A nanobody against a tRNA-specific adenosine deaminase

The target was a tRNA-specific adenosine deaminase from Alphaproteobacteria: MNDSKISQTPPNTEAHTTPMQRALVEAKAAAARGEVPVGAVITNPKGYVIAANGNRIIEYADPTAHAEILVIREATSVLQNERLVGCNLYVTLEPCPMCAGAISLARIKRLYYGAADEKAGGADHGVRLFSHPSCHHRPEVYGGIEEFACATILRDFFAVKRQS

The starting binder was a nanobody (VHH): DVQLVESGGGLVQPGGSLRLSCAASGFTLDDAVTSWFRQAPGKEREFIGAISWRGGTTYYADSEKGRFTISRDNSKNTLYLQMNSLRPEDTAVYYCAAYIFYDFSPYNYELYWGQGTLVTVSS

Here is the predicted structure of the unmutated complex.
Amino acid sequence: MNDSKISQTPPNTEAHTTPMQRALVEAKAAAARGEVPVGAVITNPKGYVIAANGNRIIEYADPTAHAEILVIREATSVLQNERLVGCNLYVTLEPCPMCAGAISLARIKRLYYGAADEKAGGADHGVRLFSHPSCHHRPEVYGGIEEFACATILRDFFAVKRQS
Amino acid sequence: DVQLVESGGGLVQPGGSLRLSCAASGFTLDDAVTSWFRQAPGKEREFIGAISWRGGTTYYADSEKGRFTISRDNSKNTLYLQMNSLRPEDTAVYYCAAYIFYDFSPYNYELYWGQGTLVTVSS
Repeated sequence: MNDSKISQTPPNTEAHTTPMQRALVEAKAAAARGEVPVGAVITNPKGYVIAANGNRIIEYADPTAHAEILVIREATSVLQNERLVGCNLYVTLEPCPMCAGAISLARIKRLYYGAADEKAGGADHGVRLFSHPSCHHRPEVYGGIEEFACATILRDFFAVKRQS
Repeated sequence: DVQLVESGGGLVQPGGSLRLSCAASGFTLDDAVTSWFRQAPGKEREFIGAISWRGGTTYYADSEKGRFTISRDNSKNTLYLQMNSLRPEDTAVYYCAAYIFYDFSPYNYELYWGQGTLVTVSS
């Protein structure tokens, strides 16, 4: 069975693939590469997808090869611009502090994320980088987008080791 | 301590089969994401497949679909890789790996590697 789950989503989910649904495809592909299943997408100001990728930390032997970093690099290459003004980033997991910093440097207009990372996040939780006085550029931030689907992919992939 | 020990490698003729084992200690396989990788001489490490925690989902690289099967035996705390229809291109050192997560933050994990077992497929 493809990517089906016990769906409580609206009956019209197949009319259009949303940017977060595309990020979920990338998260599933990351799991199929043995990566932590996080996916991300950047859309241009008109709403077209210009970059999509998932985690490649193991593949690239690069601890910074998070989905967000990869789509920022891809989008800057597509647009031939080191700044992504007016662009939106969709990611299935709340960005870590590193990726939150990259999003600010890239001048992303809006950040949409799925599942929260309450302990180690960089946006609404954890260090809350965008609220820090040193943060020069702050995107609009919207969490909880397709939250159950985003959290489910992670939960299906791993569990927390119990301390005994 | 966490430890992963591969065994079962060796010389096999093309078309043959081989089963690799990865004995785990220091953790329970149910509580980890466990996987197989390989590395041929002069090439980058390549993902073969993984089993999610509690064995709920199995992932395979597209290139290995249909020839390789990952399984595990929780009573022996051992991960297996069954390889069929082997080709000279499958010659590599095969590694098992385990992701052990310490909280619900998906990046707060340790990745442990075994030392590898050599598989040689020669005509």

The site combined target helices and loops. It offered nonpolar side chains at Val36, Ile58, Leu93, Leu154, Phe157 and Phe158, and polar ones at His66, Asp117 and Lys119. The binder's CDR1 and CDR2 gathered around target Phe157, its framework leaned on target Ala32 to Gly34 and Ile58, and CDR3 reached both kinds of surface.

Residues are numbered sequentially along each chain, not by an antibody scheme. Every structure and outcome here was computed, and none was measured in an assay.

The first variant, Y99R/F104D, was predicted to bind more tightly than the starting design. In CDR3, Arg99 kept the tyrosine's hydrogen bond to the target Gly34 backbone but lost contact with Ile58. Asp104 still touched target Val160 and added a salt bridge to Lys119. That charge pair was a plausible source of the gain, although neither mutation was tested alone. The variant became the current lead.

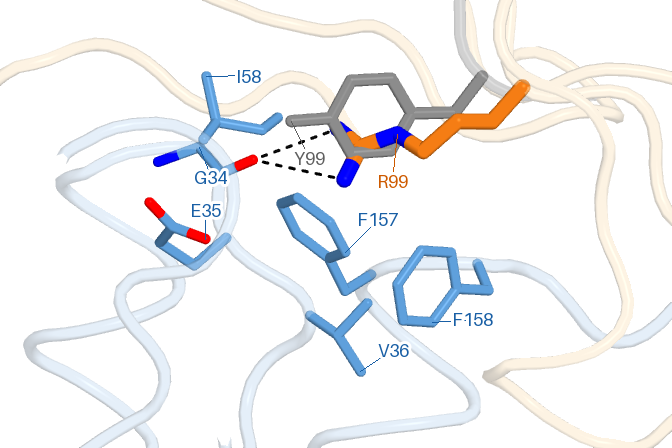
Y99R near target Gly34, Ile58 and Phe157, with the old side chain gray, the new one orange and target residues blue. In every panel, a dashed line is a polar contact in that particular model; only those that persist from model to model count as bonds in the text.

With Y59D/P106D, the modelled interaction became far weaker. Tyr59 in CDR2 had rested against target Ala31 and Phe157, and Pro106 in CDR3 against Leu93, Leu154 and Phe158. The variant could not be placed reliably, but the old contacts suggested a cost for pressing carboxylates onto nonpolar surfaces.

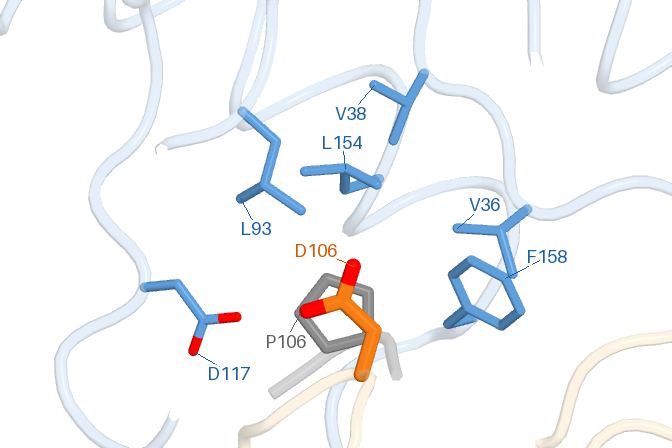
P106D, laid onto the earlier pose, among target Leu93, Leu154 and Phe158.

Y59H/D103A was predicted to bind much more weakly than the current lead. His59 only grazed the target, giving up the tyrosine's packing and its hydrogen bonds to the Asp156 and Phe157 backbone. In CDR3, Ala103 lost the aspartate's contact with target Lys119. Either loss could have mattered.

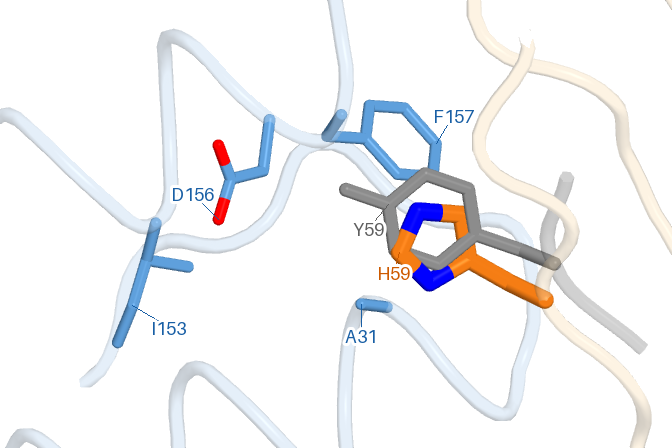
Y59H beside target Ala31, Asp156 and Phe157.

W53K/R99F strengthened the modelled interaction and became the current lead. Lys53 in CDR2 retained only packing against target Phe158, where tryptophan had spanned Phe158 to Lys161. Phe99 exchanged the arginine's contacts with target Gly34 and Phe157 for Ile58, which binder Leu111 now touched too. Better nonpolar cover of Ile58 may have outweighed the losses.

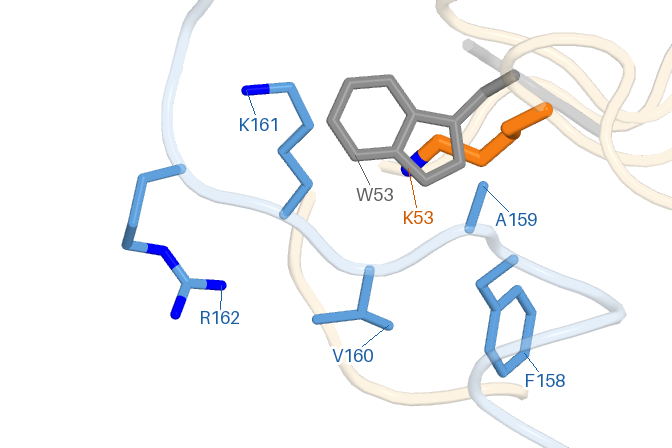
W53K beside the target stretch from Phe158 to Arg162.

Y59H/Y107S left predicted binding about the same and was not adopted. His59 met target Phe157 and hydrogen-bonded to the Ala31 backbone, so histidine could fit here in this background. In CDR3, Ser107 traded the tyrosine's contacts with target Val36, Asn55, His66 and Leu93 for a hydrogen bond to Asp117. The ring at binder position 107 seemed dispensable, unless the two mutations offset each other.

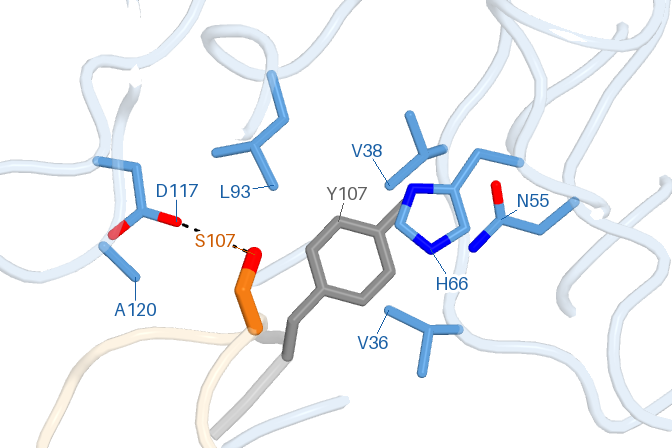
Y107S among target Asn55, His66, Leu93 and Asp117.

For T57N/P106M, predicted binding fell sharply. Asn57 in CDR2 gained a hydrogen bond to the target Asp156 backbone, and Met106 kept the proline's partners while adding Val36. Nearby, however, binder Asp103 lost target Lys119, and binder Ser105 lost its bond to Asp117. Proline restricts the backbone, so replacing it may have disturbed the shape of CDR3.

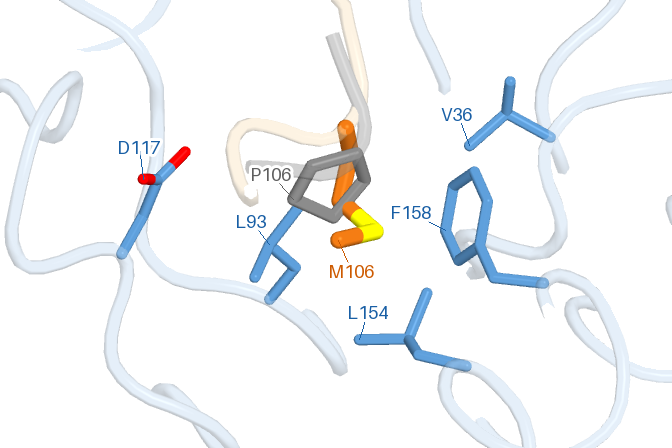
P106M among target Val36, Leu93, Leu154 and Phe158.

V33M/P106I made the modelled interaction far weaker. Met33 in CDR1 lay against target Phe157 as valine had, and Ile106 added target Val36 to the proline's contacts. The contacts did not explain the drop.

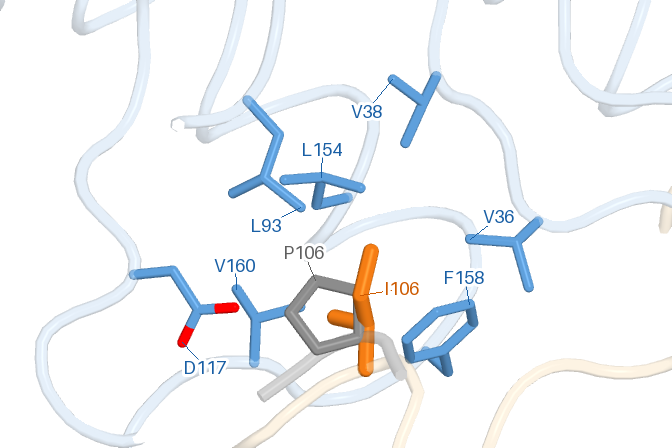
P106I near target Val36, Leu93, Leu154 and Phe158.

S105F/P106I was also expected to bind far more weakly. Phe105 touched target Asp117 and Ala120, but had no hydroxyl to replace the serine's hydrogen bond to Asp117. Ile106 gained target Val36 and lost Leu154, while binder Asp103 parted from Lys119. Covering a carboxylate with a nonpolar ring may have compounded the loss of proline.

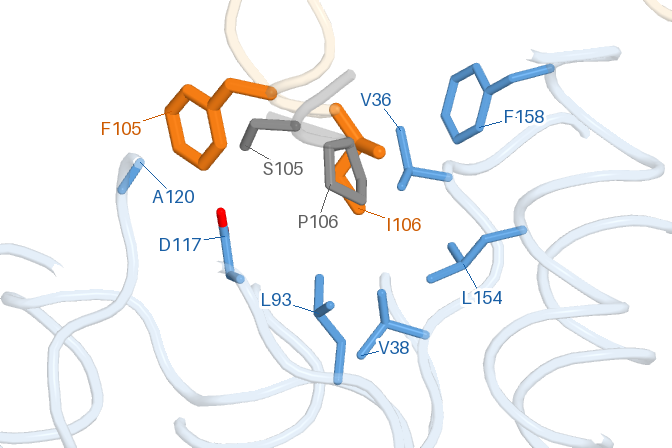
S105F/P106I with target Leu93, Asp117, Ala120 and Phe158.

S52R/P106E brought a large loss of predicted affinity. Ser52 in CDR2 had only skimmed target Asp156 and Phe157, and no dependable pose emerged for the variant. A bulky arginine there, or a charge in the proline's nonpolar niche, could have been responsible.

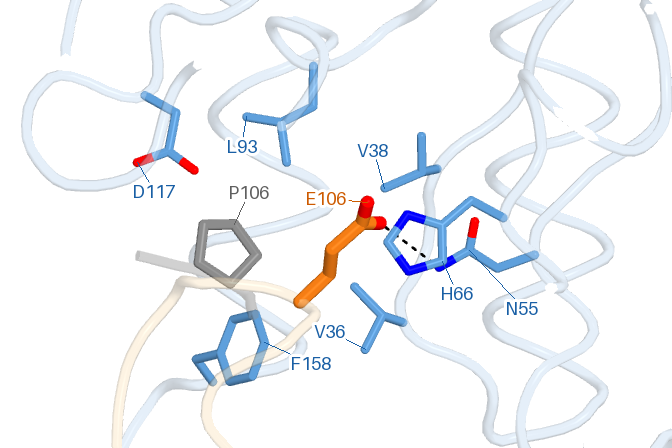
P106E with target Val36, His66, Leu93 and Phe158.

The modelled interaction weakened greatly with Y59S/P106Y. Ser59 made no lasting contact where tyrosine had met target Ala31 and Phe157. Tyr106 reached target Leu93 and Leu154 but not Phe158, and the bond from binder Ser105 to target Asp117 disappeared. The larger ring apparently fitted poorly, though the lost CDR2 packing may also have counted.

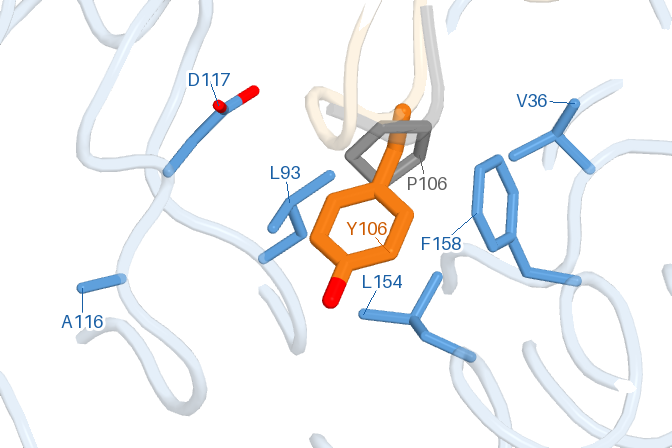
P106Y near target Leu93, Asp117, Leu154 and Phe158.

T57S/F99M made no appreciable difference to predicted binding, and the current lead remained the W53K/R99F variant. Ser57 added a hydrogen bond to the target Asp156 backbone, while Met99 took over the phenylalanine's contact with Ile58. A flexible nonpolar side chain appeared able to stand in for the ring.

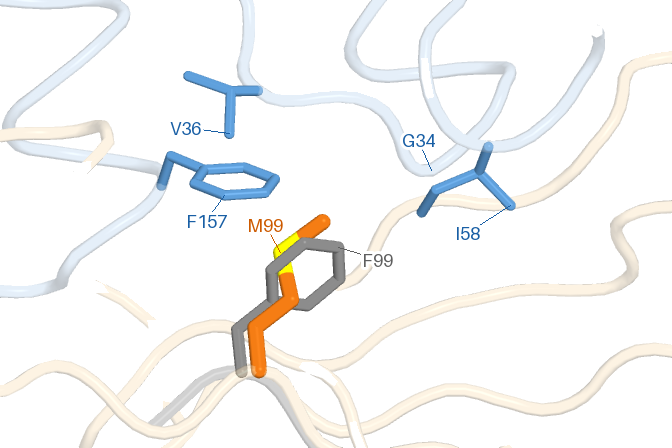
F99M near target Val36, Ile58 and Phe157.

L29F/K53W/Y107R was predicted to bind far more tightly and became the current lead. Where Tyr107 had touched target Val36, Asn55, His66 and Leu93, Arg107 formed salt bridges with Glu68 and Asp117. It also hydrogen-bonded to target His66 and the Glu94 backbone, and lay along Leu93, Cys96 and Ala120. Arginine suits such a pocket because its long chain can pass nonpolar walls and deliver a positive charge to acidic groups.

The restored Trp53 hydrogen-bonded to the target backbone at Arg155 and Phe157 and covered Phe158 and Ala159. Binder Asp104 regained its salt bridge to target Lys119, and binder Phe99 added Val36 and Phe157. Position 29 in CDR1 made no consistent contact before or after. Arg107 and Trp53 were thus the likeliest contributors, but their shares could not be separated.

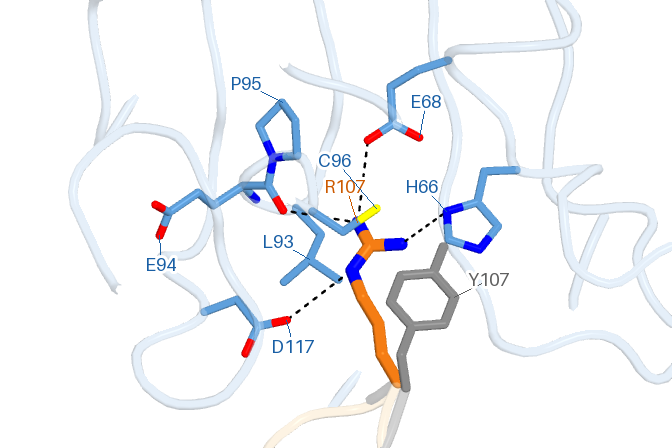
Y107R among target His66, Glu68, Glu94, Cys96 and Asp117.

D103I/S105D weakened the modelled interaction. Ile103 met target Phe158 instead of Lys119, and Asp105 lost the serine's hydrogen bond to target Asp117. The pose shifted, taking binder Val33 from target Phe157 and Phe158 to Ile58. Repulsion between the new aspartate and Asp117 was one possible cause.

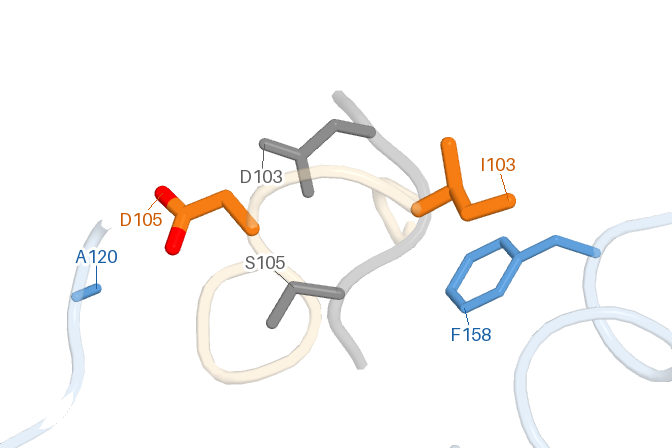
D103I/S105D near target Ala120 and Phe158, with the old binder laid onto the new pose.

Predicted binding was much weaker for Y102Q/P106M. Gln102 in CDR3 gave up only a faint contact with target Val160. Met106 spread onto target Val36, Pro37 and Phe157, but binder Val33 lost Phe158 and binder Ser52 lost its hold on Asp156 and Phe157. The longer side chain may have gained its contacts at the expense of CDR1 and CDR2.

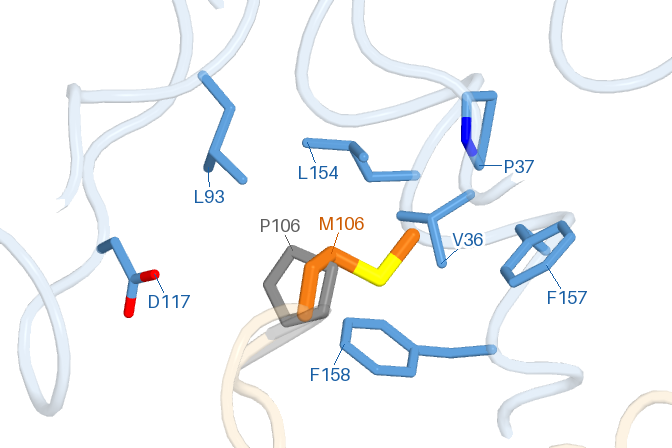
P106M among target Val36, Pro37, Leu93, Phe157 and Phe158.

F99L/D104Q was predicted to bind more weakly. Leu99 kept target Phe157 but no longer reached Val36 or Ile58. Gln104 replaced the salt bridge to target Lys119 with hydrogen bonds to the Lys161 and Arg162 backbone, which seemingly did not repay the lost packing and charge pairing.

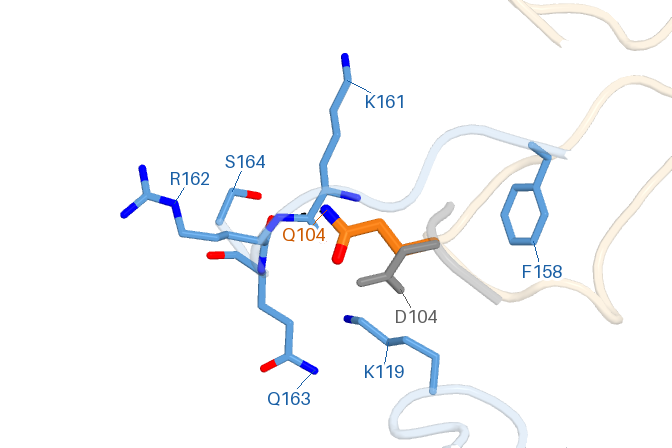
D104Q near target Lys119, Lys161 and Arg162.

With S52N/R107N, the modelled interaction became far weaker. The short, neutral Asn107 merely brushed the pocket, without the arginine's salt bridges or hydrogen bonds. Asn52 kept the bond to the target Asp156 backbone but lost Phe157, and neighbouring Trp53 lost its backbone hydrogen bonds. The result supported a role for Arg107, although CDR2 was disturbed too.

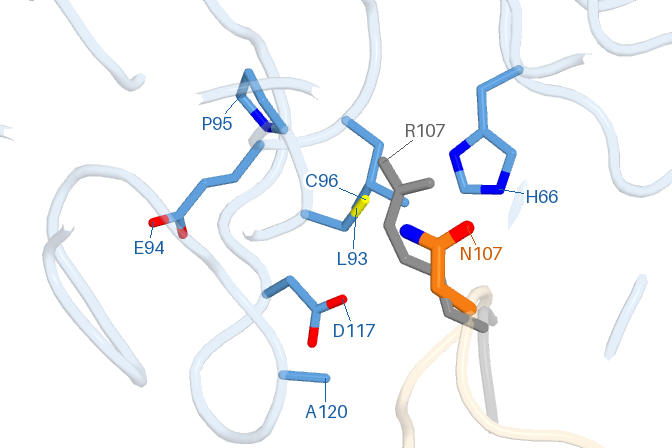
R107N among target His66, Leu93, Glu94, Cys96 and Asp117.

The best design overall came from the L29F/K53W/Y107R variant. It differed from the start by L29F/Y99F/F104D/Y107R, had a confidently modelled interface and was predicted to bind far more tightly.

Its sequence was: DVQLVESGGGLVQPGGSLRLSCAASGFTFDDAVTSWFRQAPGKEREFIGAISWRGGTTYYADSEKGRFTISRDNSKNTLYLQMNSLRPEDTAVYYCAAFIFYDDSPRNYELYWGQGTLVTVSS

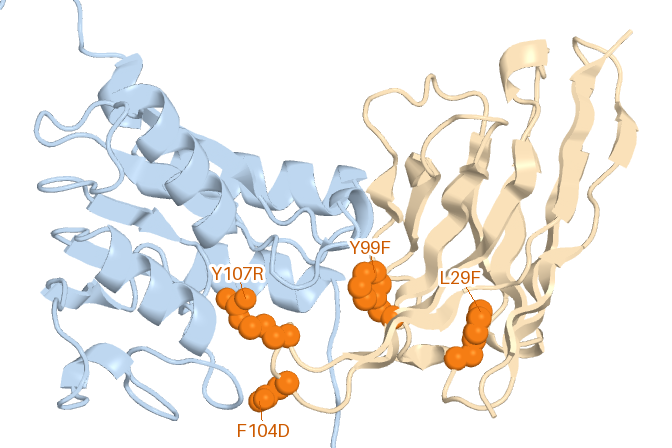
The final complex, with the target pale blue, the binder pale orange and the side chains that differ from the start as orange spheres.

The predictions favored a CDR3 that matched the target's polar groups: Arg107 reaching Glu68 and Asp117, Ser105 hydrogen-bonding to Asp117, and Asp103 and Asp104 beside Lys119. They favored compact Pro106 against target Leu93, Leu154 and Phe158, and a nonpolar residue at binder position 99 able to reach Ile58, such as phenylalanine or methionine. Binder Val33, Ser52, Trp53 and Tyr59 held the surface around target Phe157, though Lys53 and His59 were each tolerated in one setting, and framework Phe37 and Phe47 covered target Ile58 and Ala32 to Gly34.

The clearest thing to avoid was replacing Pro106. Acidic, aromatic and larger nonpolar substitutes all came with far weaker predicted binding, even when they added contacts, although each was paired with another mutation. With the same caveat, the predictions disfavored an acid or a bulky ring at binder position 105, a larger residue at 52, and giving up the charges at 103, 104 or 107.